Designing a minibinder against a cyanobacterial histidine kinase

Our target is a multi-sensor hybrid histidine kinase from Cyanobacteriota, possibly just one domain of it. The site comprises a helix bearing both greasy and acidic side chains, a neighboring proline-rich stretch, and the C-terminal tail.

Here is the target: MIQQISSQQPLRALVVDDDLDSVILMTTVLEIHGIDVTATMSAAQALQAISSLPHILIADLAMPFVDGFDLIRQVRNLPPNQGGEVPAIAVSAWVAVETQERAMNCGFQKFLAKPYPPSDLIDLVSQVTGWKVSEPEFAA

Our first baseline is this two-helix binder of 86 residues: NEKEEAIEKIEKIMKKIEFLLKRLRRKYKRLKKELEEVAEDEEEDEEDIERRRMRIKRKLPHVWIMMEYLEQVLKLLEKALRKLKQ

Modelled complex:
């Protein structure tokens, strides 16, 4: 049995959105708060990246070919030690109640409507992971 | 030292924001122009025109909000950078 001394490791997020500007924005918001981001632009790339065991998955629902619903279903079919239980936030401009309910039924824990205030993203990340997300490094 | 590291980190983030802002400003101008051209194009039937119009109208607020947020963050970073360089 090996006990590691806890060190402050950054939260690691996997971000998935086929829109480059959306990916850059979300990456910037998360990085300002000290979060390490792996940014991907397709469900296929995200499925490959999940093996690094990120602490949270943040996925857009409206992606071509394999959409966010398909993605989370495939993730939830993985064993826990391969990322199958990763906490996940769905992101979408589709805000109908049915869309949100479907996202939860497919395995997301929370839903974030676009456009979002950046503070809402950070609040949800904290809620879903249980981690205390740091204030921006330049805030004083 | 820690002060120089903070400056470099802030400058890196500012460069990413400036890059994205440039892209978003171009995108916003393009979408506004496309919306004007939809209103003036009479070669398509009304249903296709309205579908295209609605697609563009959905995108504009998202782009604008991203721009507004990034402009505000950039101002805060500029202020922080000036404070560190004093």
């Amino acid at each position: 049995m090996i006990q590691q001394i806890s060190s402050q490791q950054p939260l690691r997020a996997l971000v998935v959105d086929d829109d480059l500007d959306s990916v850059i924005l979300m990456t910037t918001v998360l990085e300002i708060h000290g979060i390490d981001v792996t940014a991907t632009m397709s469900a296929a790339q995200a499925l490959q990246a999940i093996s690094s065991l990120p602490h949270i998955l943040i996925a857009d629902l409206a992606m071509p070919f394999v959409d966010g619903f398909d993605l989370i279903r495939q993730v939830r079919n993985l064993p826990p030690n391969q990322g199958g239980e990763v906490p996940a936030i769905a992101v979408s401009a589709w805000v109908a109640v049915e869309t949100q309910e479907r996202a939860m039924n497919c395995g997301f824990q929370k839903f974030l409507a676009k456009p979002y205030p950046p503070s809402d993203l950070i609040d949800l990340v904290s809620q879903v992971t249980g981690w205390k997300v740091s204030e921006p490094e330049f805030a004083a | 030292n820690e002060k120089e590291e903070a400056i470099e980190k802030i400058e890196k983030i500012m460069k990413k924001i400036e890059f994205l802002l440039k892209r978003l400003r171009r995108k916003y101008k393009r979408l506004k122009k496309e919306l004007e051209e939809v209103a003036e194009d009479e070669e398509e039937d009304e249903e296709d025109i309205e579908r295209r119009r609605m697609r563009i109208k959905r995108k504009l607020p998202h782009v604008w909000i991203m721009m507004e947020y990034l402009e505000q963050v950039l101002k805060l970073l500029e202020k922080a950078l000036r404070k560190l360089k004093q």

Nothing here comes from an assay; a model predicts every structure and every effect on binding. Each variant is built on the baseline, the best design so far, and compared with it. All mutations are in the binder.

1. We begin with Glu2Arg/Glu11Gln/Ile65Thr. Only Ile65 has a steady partner, target Pro115. The mutations are predicted to be neutral, so the baseline stays. Threonine still meets the proline, suggesting that a smaller branched side chain can serve here.

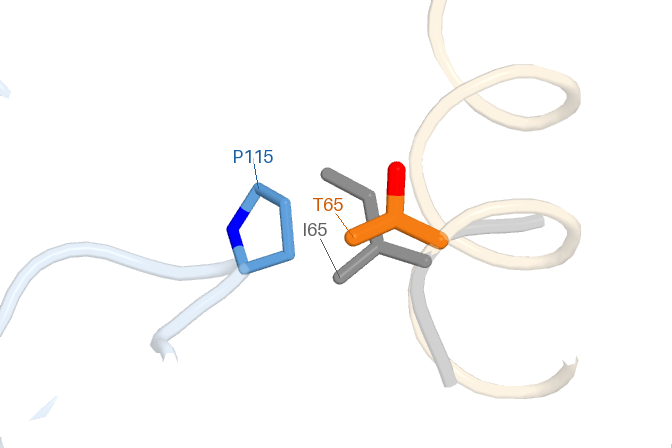
Ile65Thr beside target Pro115, with the old side chain gray, the new one orange and target residues blue. Each close-up shows one of several predicted models, with close polar atoms joined by dashes; the text follows the consensus of the predictions, so the two can differ.

2. Next comes Glu5Arg/His62Glu/Leu77Met. Glu5 has no lasting contact, His62 rests against target Lys114 and Pro115, and Leu77 against target Phe138. Predicted affinity rises, and we keep all three. Glu62 retains only the proline, while Met77 stays with Phe138, joined by binder Val73 and Ala80. Fuller burial of that ring may help, though no single mutation can be credited.

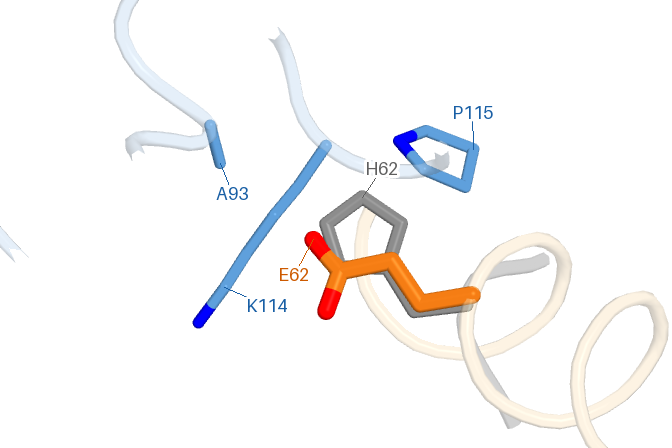
His62Glu with target Ala93, Lys114 and Pro115.

3. In Leu70Gly/Ala80Trp, the original residues touch target Leu25 and Phe138, respectively. The predicted effect is positive, and this becomes the baseline. Gly70 makes no steady contact, Trp80 lies against Phe138, and binder Tyr69 trades target Val29 for Tyr116 and Pro117. Removing the leucine may let the second helix settle differently, or the tryptophan may cover Phe138 better.

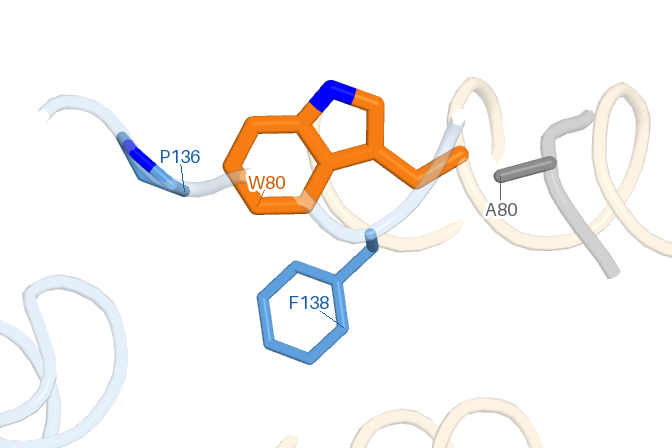
Ala80Trp near target Pro136 and Phe138.

4. Now consider Leu20Met/Arg23Tyr. Binder Leu20 nestles among target Asp21, Ile24 and Leu25; Arg23 touches the target's own Leu20 and forms a salt bridge with Asp21. Predicted affinity falls sharply, and we discard the variant. The model cannot place it with confidence, so we have no contacts to interpret, although tyrosine lacks the charge for that bridge.

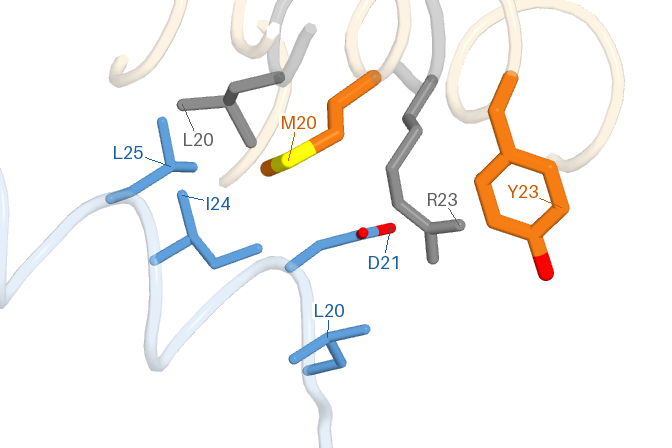
Leu20Met/Arg23Tyr with target Leu20, Asp21, Ile24 and Leu25.

5. Take Ile10Leu/Leu20Phe/Tyr69Thr. Ile10 touches target Phe138, Leu20 the target helix, and Tyr69 the target's Tyr116, Pro117 and Pro118. By the model, this variant is far less likely to bind. Leu10 and Phe20 retain their partners, but Thr69 reaches only target Leu25. Losing an aromatic face against the proline rings is a plausible cost, as is crowding by Phe20.

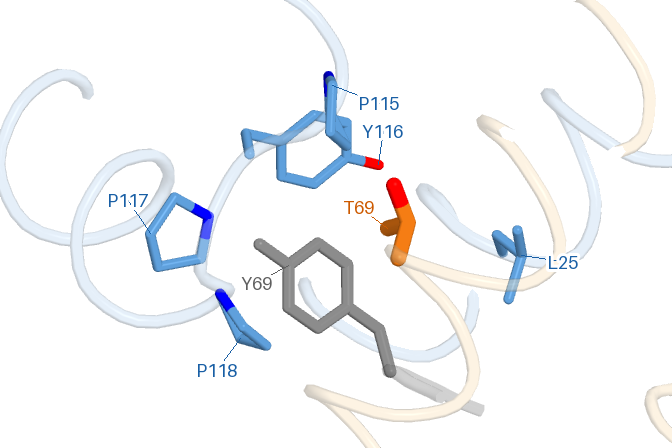
Tyr69Thr with target Leu25 and Pro115 through Pro118.

6. With Met66Leu/Leu76Ala/Met77Asn, we alter Met66, which touches target Asp21 and Leu25, Leu76, which has no steady partner, and Met77, now beside target Ile32. The predicted effect is strongly negative. Leu66 holds only Leu25, Asn77 meets Phe138 instead, and binder Tyr69 slips off target Tyr116 and Pro117. The long, flexible methionines may fit this greasy surface better than their replacements.

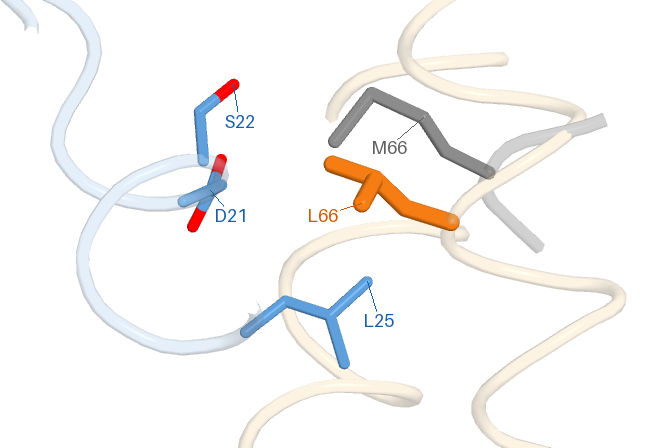
Met66Leu beside target Asp21, Ser22 and Leu25.

7. We turn to Ile17Leu/Lys83Leu. Ile17 leans on target Thr28, and Lys83 makes no regular contact. Predicted affinity is essentially unchanged, and so is the baseline. Leu17 also reaches Thr28, which apparently accepts either isomer.

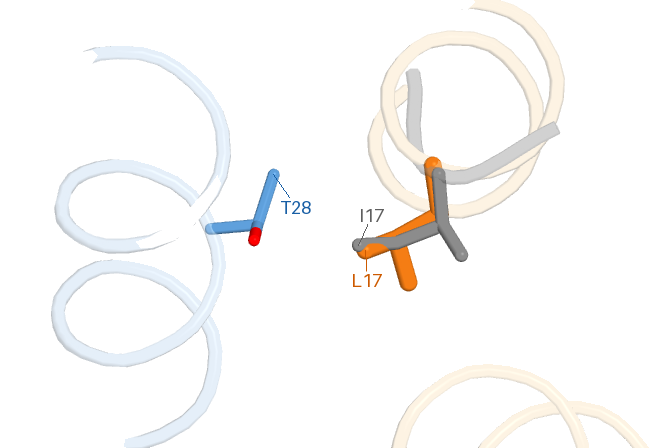
Ile17Leu next to target Thr28.

8. In Lys27Arg/Arg51Lys/Trp80Asn, Lys27 starts out bridging target Asp19 and Asp21, Arg51 has no partner, and Trp80 covers target Phe138. Predicted affinity is higher, so all three go forward. Arg27 keeps both salt bridges, and its broad guanidinium group may suit the paired carboxylates better. Asn80 only grazes Phe138, so the tryptophan seems dispensable.

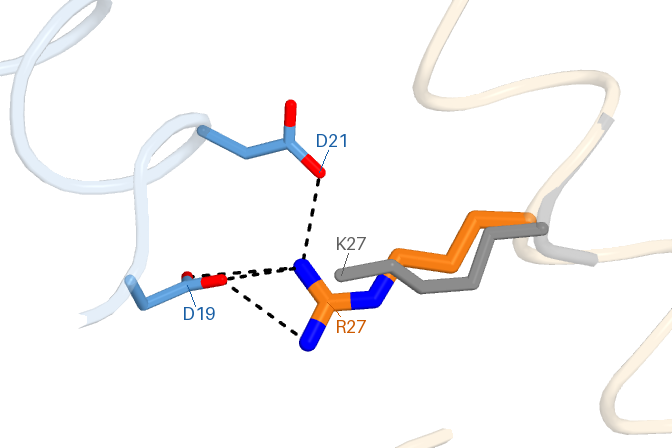
Lys27Arg facing target Asp19 and Asp21.

9. Leu20Gln/Tyr69Asn replaces the leucine against target Asp21, Ile24 and Leu25, and the tyrosine along target Tyr116 to Pro118. The pair is predicted to be highly deleterious. Gln20 hydrogen-bonds to the backbone of Asp21, and Asn69 to that of Tyr116, but the binder shifts and its Lys16 loses a salt bridge to target Glu31. The new bonds probably cannot repay the loss of nonpolar surface.

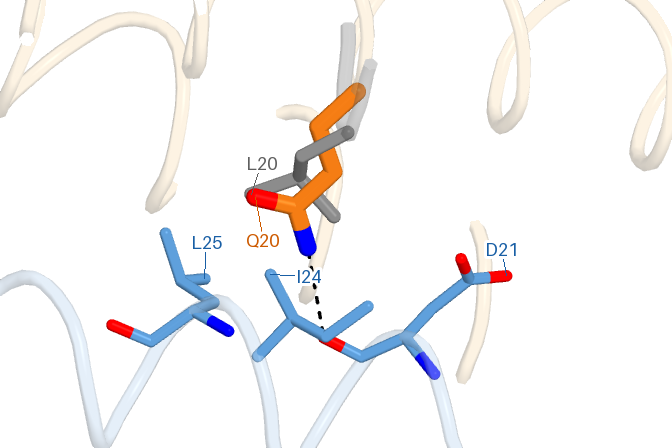
Leu20Gln with target Asp21, Ile24 and Leu25.

10. Next is Ile13Met/Lys16Pro/Glu62Thr. Ile13 contacts target Ile32, Lys16 pairs with target Glu31, and Glu62 just brushes target Ala93 and Pro115. Predicted affinity drops steeply. Met13 reaches both Ile32 and Phe138, but Pro16 and Thr62 have no steady partners. Proline is the natural suspect, since it removes a charge and tends to disrupt helices.

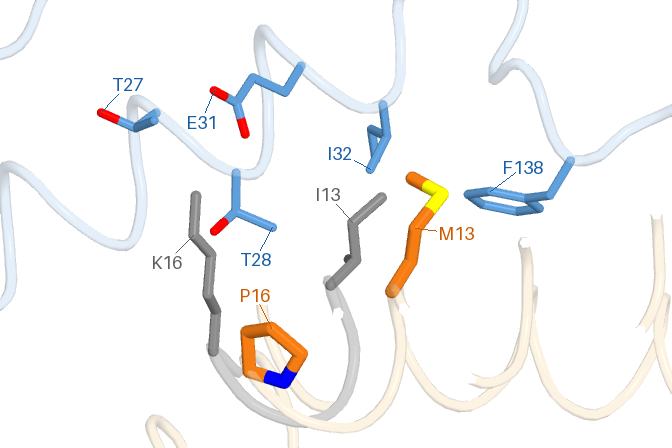
Ile13Met/Lys16Pro near target Thr28, Glu31, Ile32 and Phe138.

11. Lys16Arg/Glu62Gln/Ile65Asp involves the bridge to target Glu31, the light touch on target Ala93 and Pro115, and Ile65's contact with Pro115. The predicted effect is negative. Arg16 preserves the bridge and adds target Ile24, while Gln62 skims only Ala93. Asp65 remains against Pro115, where burying a charge may be costly.

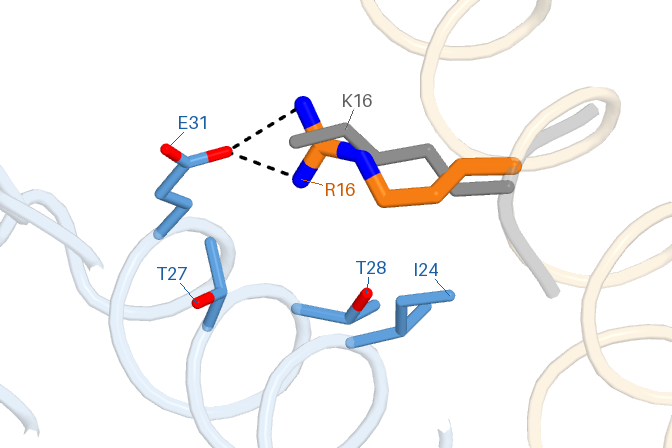
Lys16Arg with target Ile24, Thr27, Thr28 and Glu31.

12. Now we have Leu20Ile/Leu84Lys. Leu20 sits against target Asp21, Ile24 and Leu25, whereas Leu84 has no stable contact. Predicted affinity is lower. Ile20 keeps those partners and Lys84 reaches target Phe138, but binder Phe19 leaves target Ile24 and the Glu31 bridge breaks. Isoleucine branches close to the backbone, which may reseat the first helix.

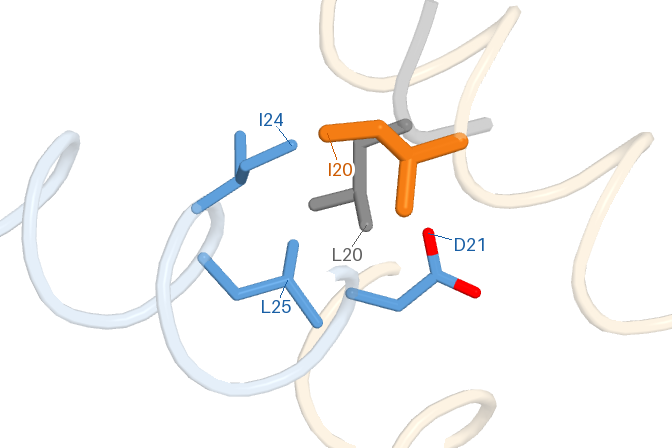
Leu20Ile beside target Asp21, Ile24 and Leu25.

13. Ile13Lys/Glu62Asp changes the residue against target Ile32 and the one skimming target Ala93 and Pro115. The model finds this variant much less likely to bind. Lys13 still touches Ile32 and gains a salt bridge to target Glu137, while Asp62 loses contact and the binder moves. A charge may be poorly suited to this greasy spot, even with a partner.

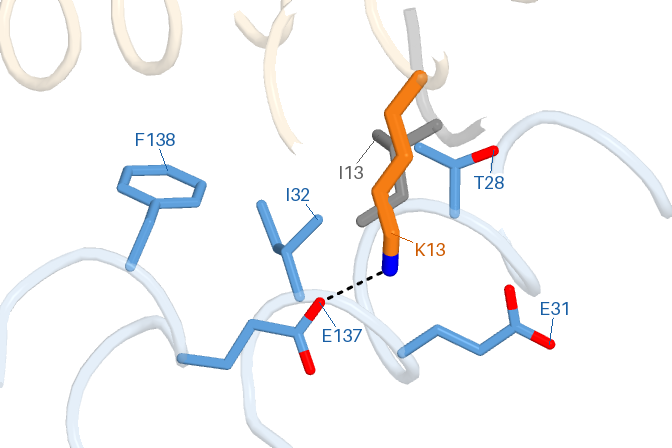
Ile13Lys with target Ile32, Glu137 and Phe138.

14. In Ile13Phe/Lys57Arg, only Ile13 has an existing partner, target Ile32. Predicted affinity is far lower. Arg57 stays clear of the target, while Phe13 spreads across target Thr28, Glu31 and Ile32. The binder is displaced and the Glu31 bridge disappears, suggesting that the ring is too bulky.

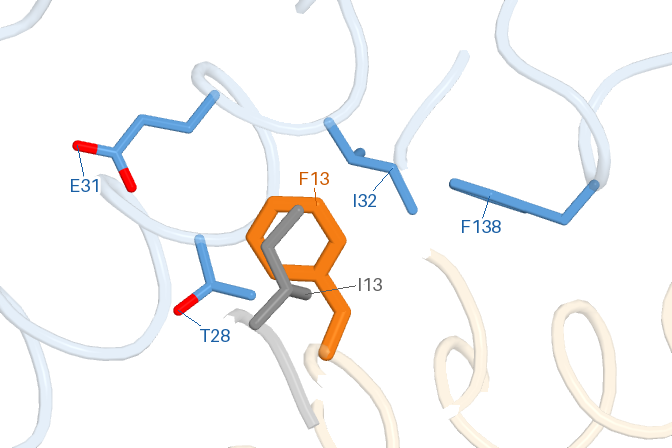
Ile13Phe near target Thr28, Glu31 and Ile32.

15. Leu20Ile/Ile65Leu swaps isomers at the contacts with the target helix and target Pro115. The predicted effect is markedly negative. Leu65 holds the proline, but Ile20 keeps only target Ile24. Both variants carrying Ile20 fare worse, which points toward a preference for leucine, though neither isolates it.

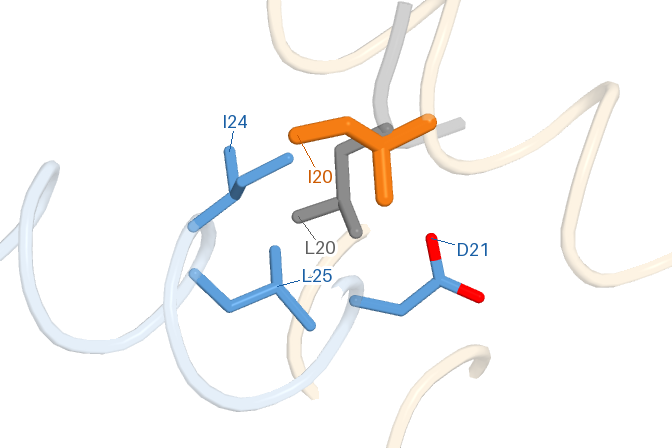
Leu20Ile with target Asp21, Ile24 and Leu25.

16. Consider Lys9Glu/Asn80Met/Leu84Ala, where only Asn80 touches the target, lightly, at Phe138. The combination is predicted to be neutral, and we retain the baseline. Glu9 grazes Phe138, and Met80 stretches along target Pro136, Glu137 and Phe138. The added contact brings no evident gain, perhaps because a chain end is mobile.

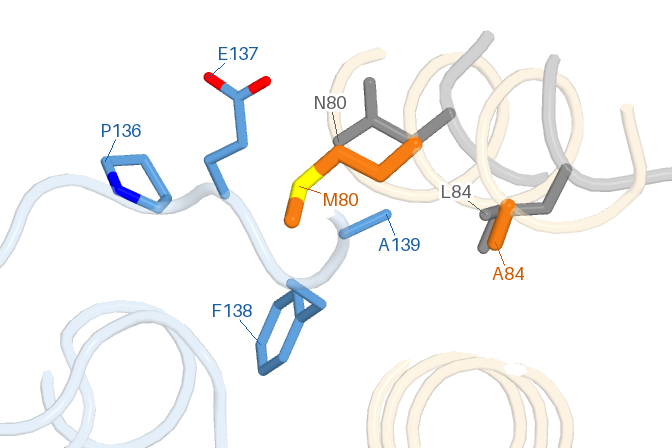
Asn80Met/Leu84Ala beside target Pro136 through Ala139.

17. In Ala6Leu/Val73Ile, Ala6 has no steady partner and Val73 scarcely reaches target Ile32. The mutations are predicted to be beneficial, and we keep both. Leu6 meets target Glu137, while Ile73 lightly touches target Leu25, Val29 and Ile32. Either larger side chain may fill a little empty space.

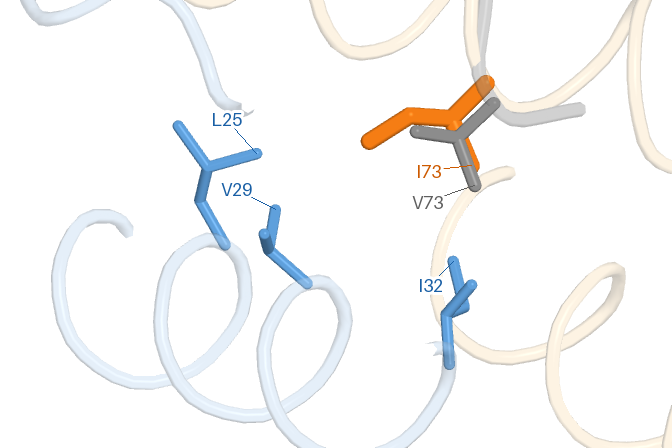
Val73Ile facing target Leu25, Val29 and Ile32.

That last variant is our best overall, with a confidently modelled interface and much higher predicted affinity than the start. It carries Glu5Arg/Ala6Leu/Lys27Arg/Arg51Lys/His62Glu/Leu70Gly/Val73Ile/Leu77Met/Ala80Asn.

Its sequence is: NEKERLIEKIEKIMKKIEFLLKRLRRRYKRLKKELEEVAEDEEEDEEDIEKRRMRIKRKLPEVWIMMEYGEQILKLMEKNLRKLKQ

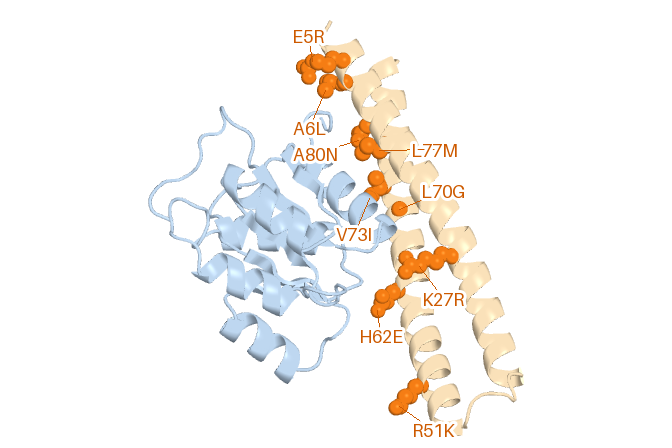
The final complex, with the target pale blue, the binder pale orange and side chains that differ from the start as orange spheres.

So what does this target want? Remembering that mutations always came in groups, the predictions favor medium-sized aliphatic side chains along the target helix: binder Ile13 at Ile32, isoleucine or leucine in position 17 at Thr28, and Leu20 at Ile24 and Leu25. Positive charges flank this strip, with binder Lys16 meeting target Glu31, and Arg23 and Arg27 meeting the target's aspartates.

On the binder's second helix, they favor Met66 against target Leu25, an uncharged residue in position 65 against target Pro115, and the aromatic Tyr69 along target Tyr116 to Pro118. Binder Ile10 and Met77 flank target Phe138, while position 80 tolerates varied chemistry.

The predictions argue against charge or an aromatic ring at binder position 13, proline at 16, replacing Leu20, and small polar residues at 69. Above all, they favor preserving the nonpolar fit, even when a mutation offers a new hydrogen bond or salt bridge.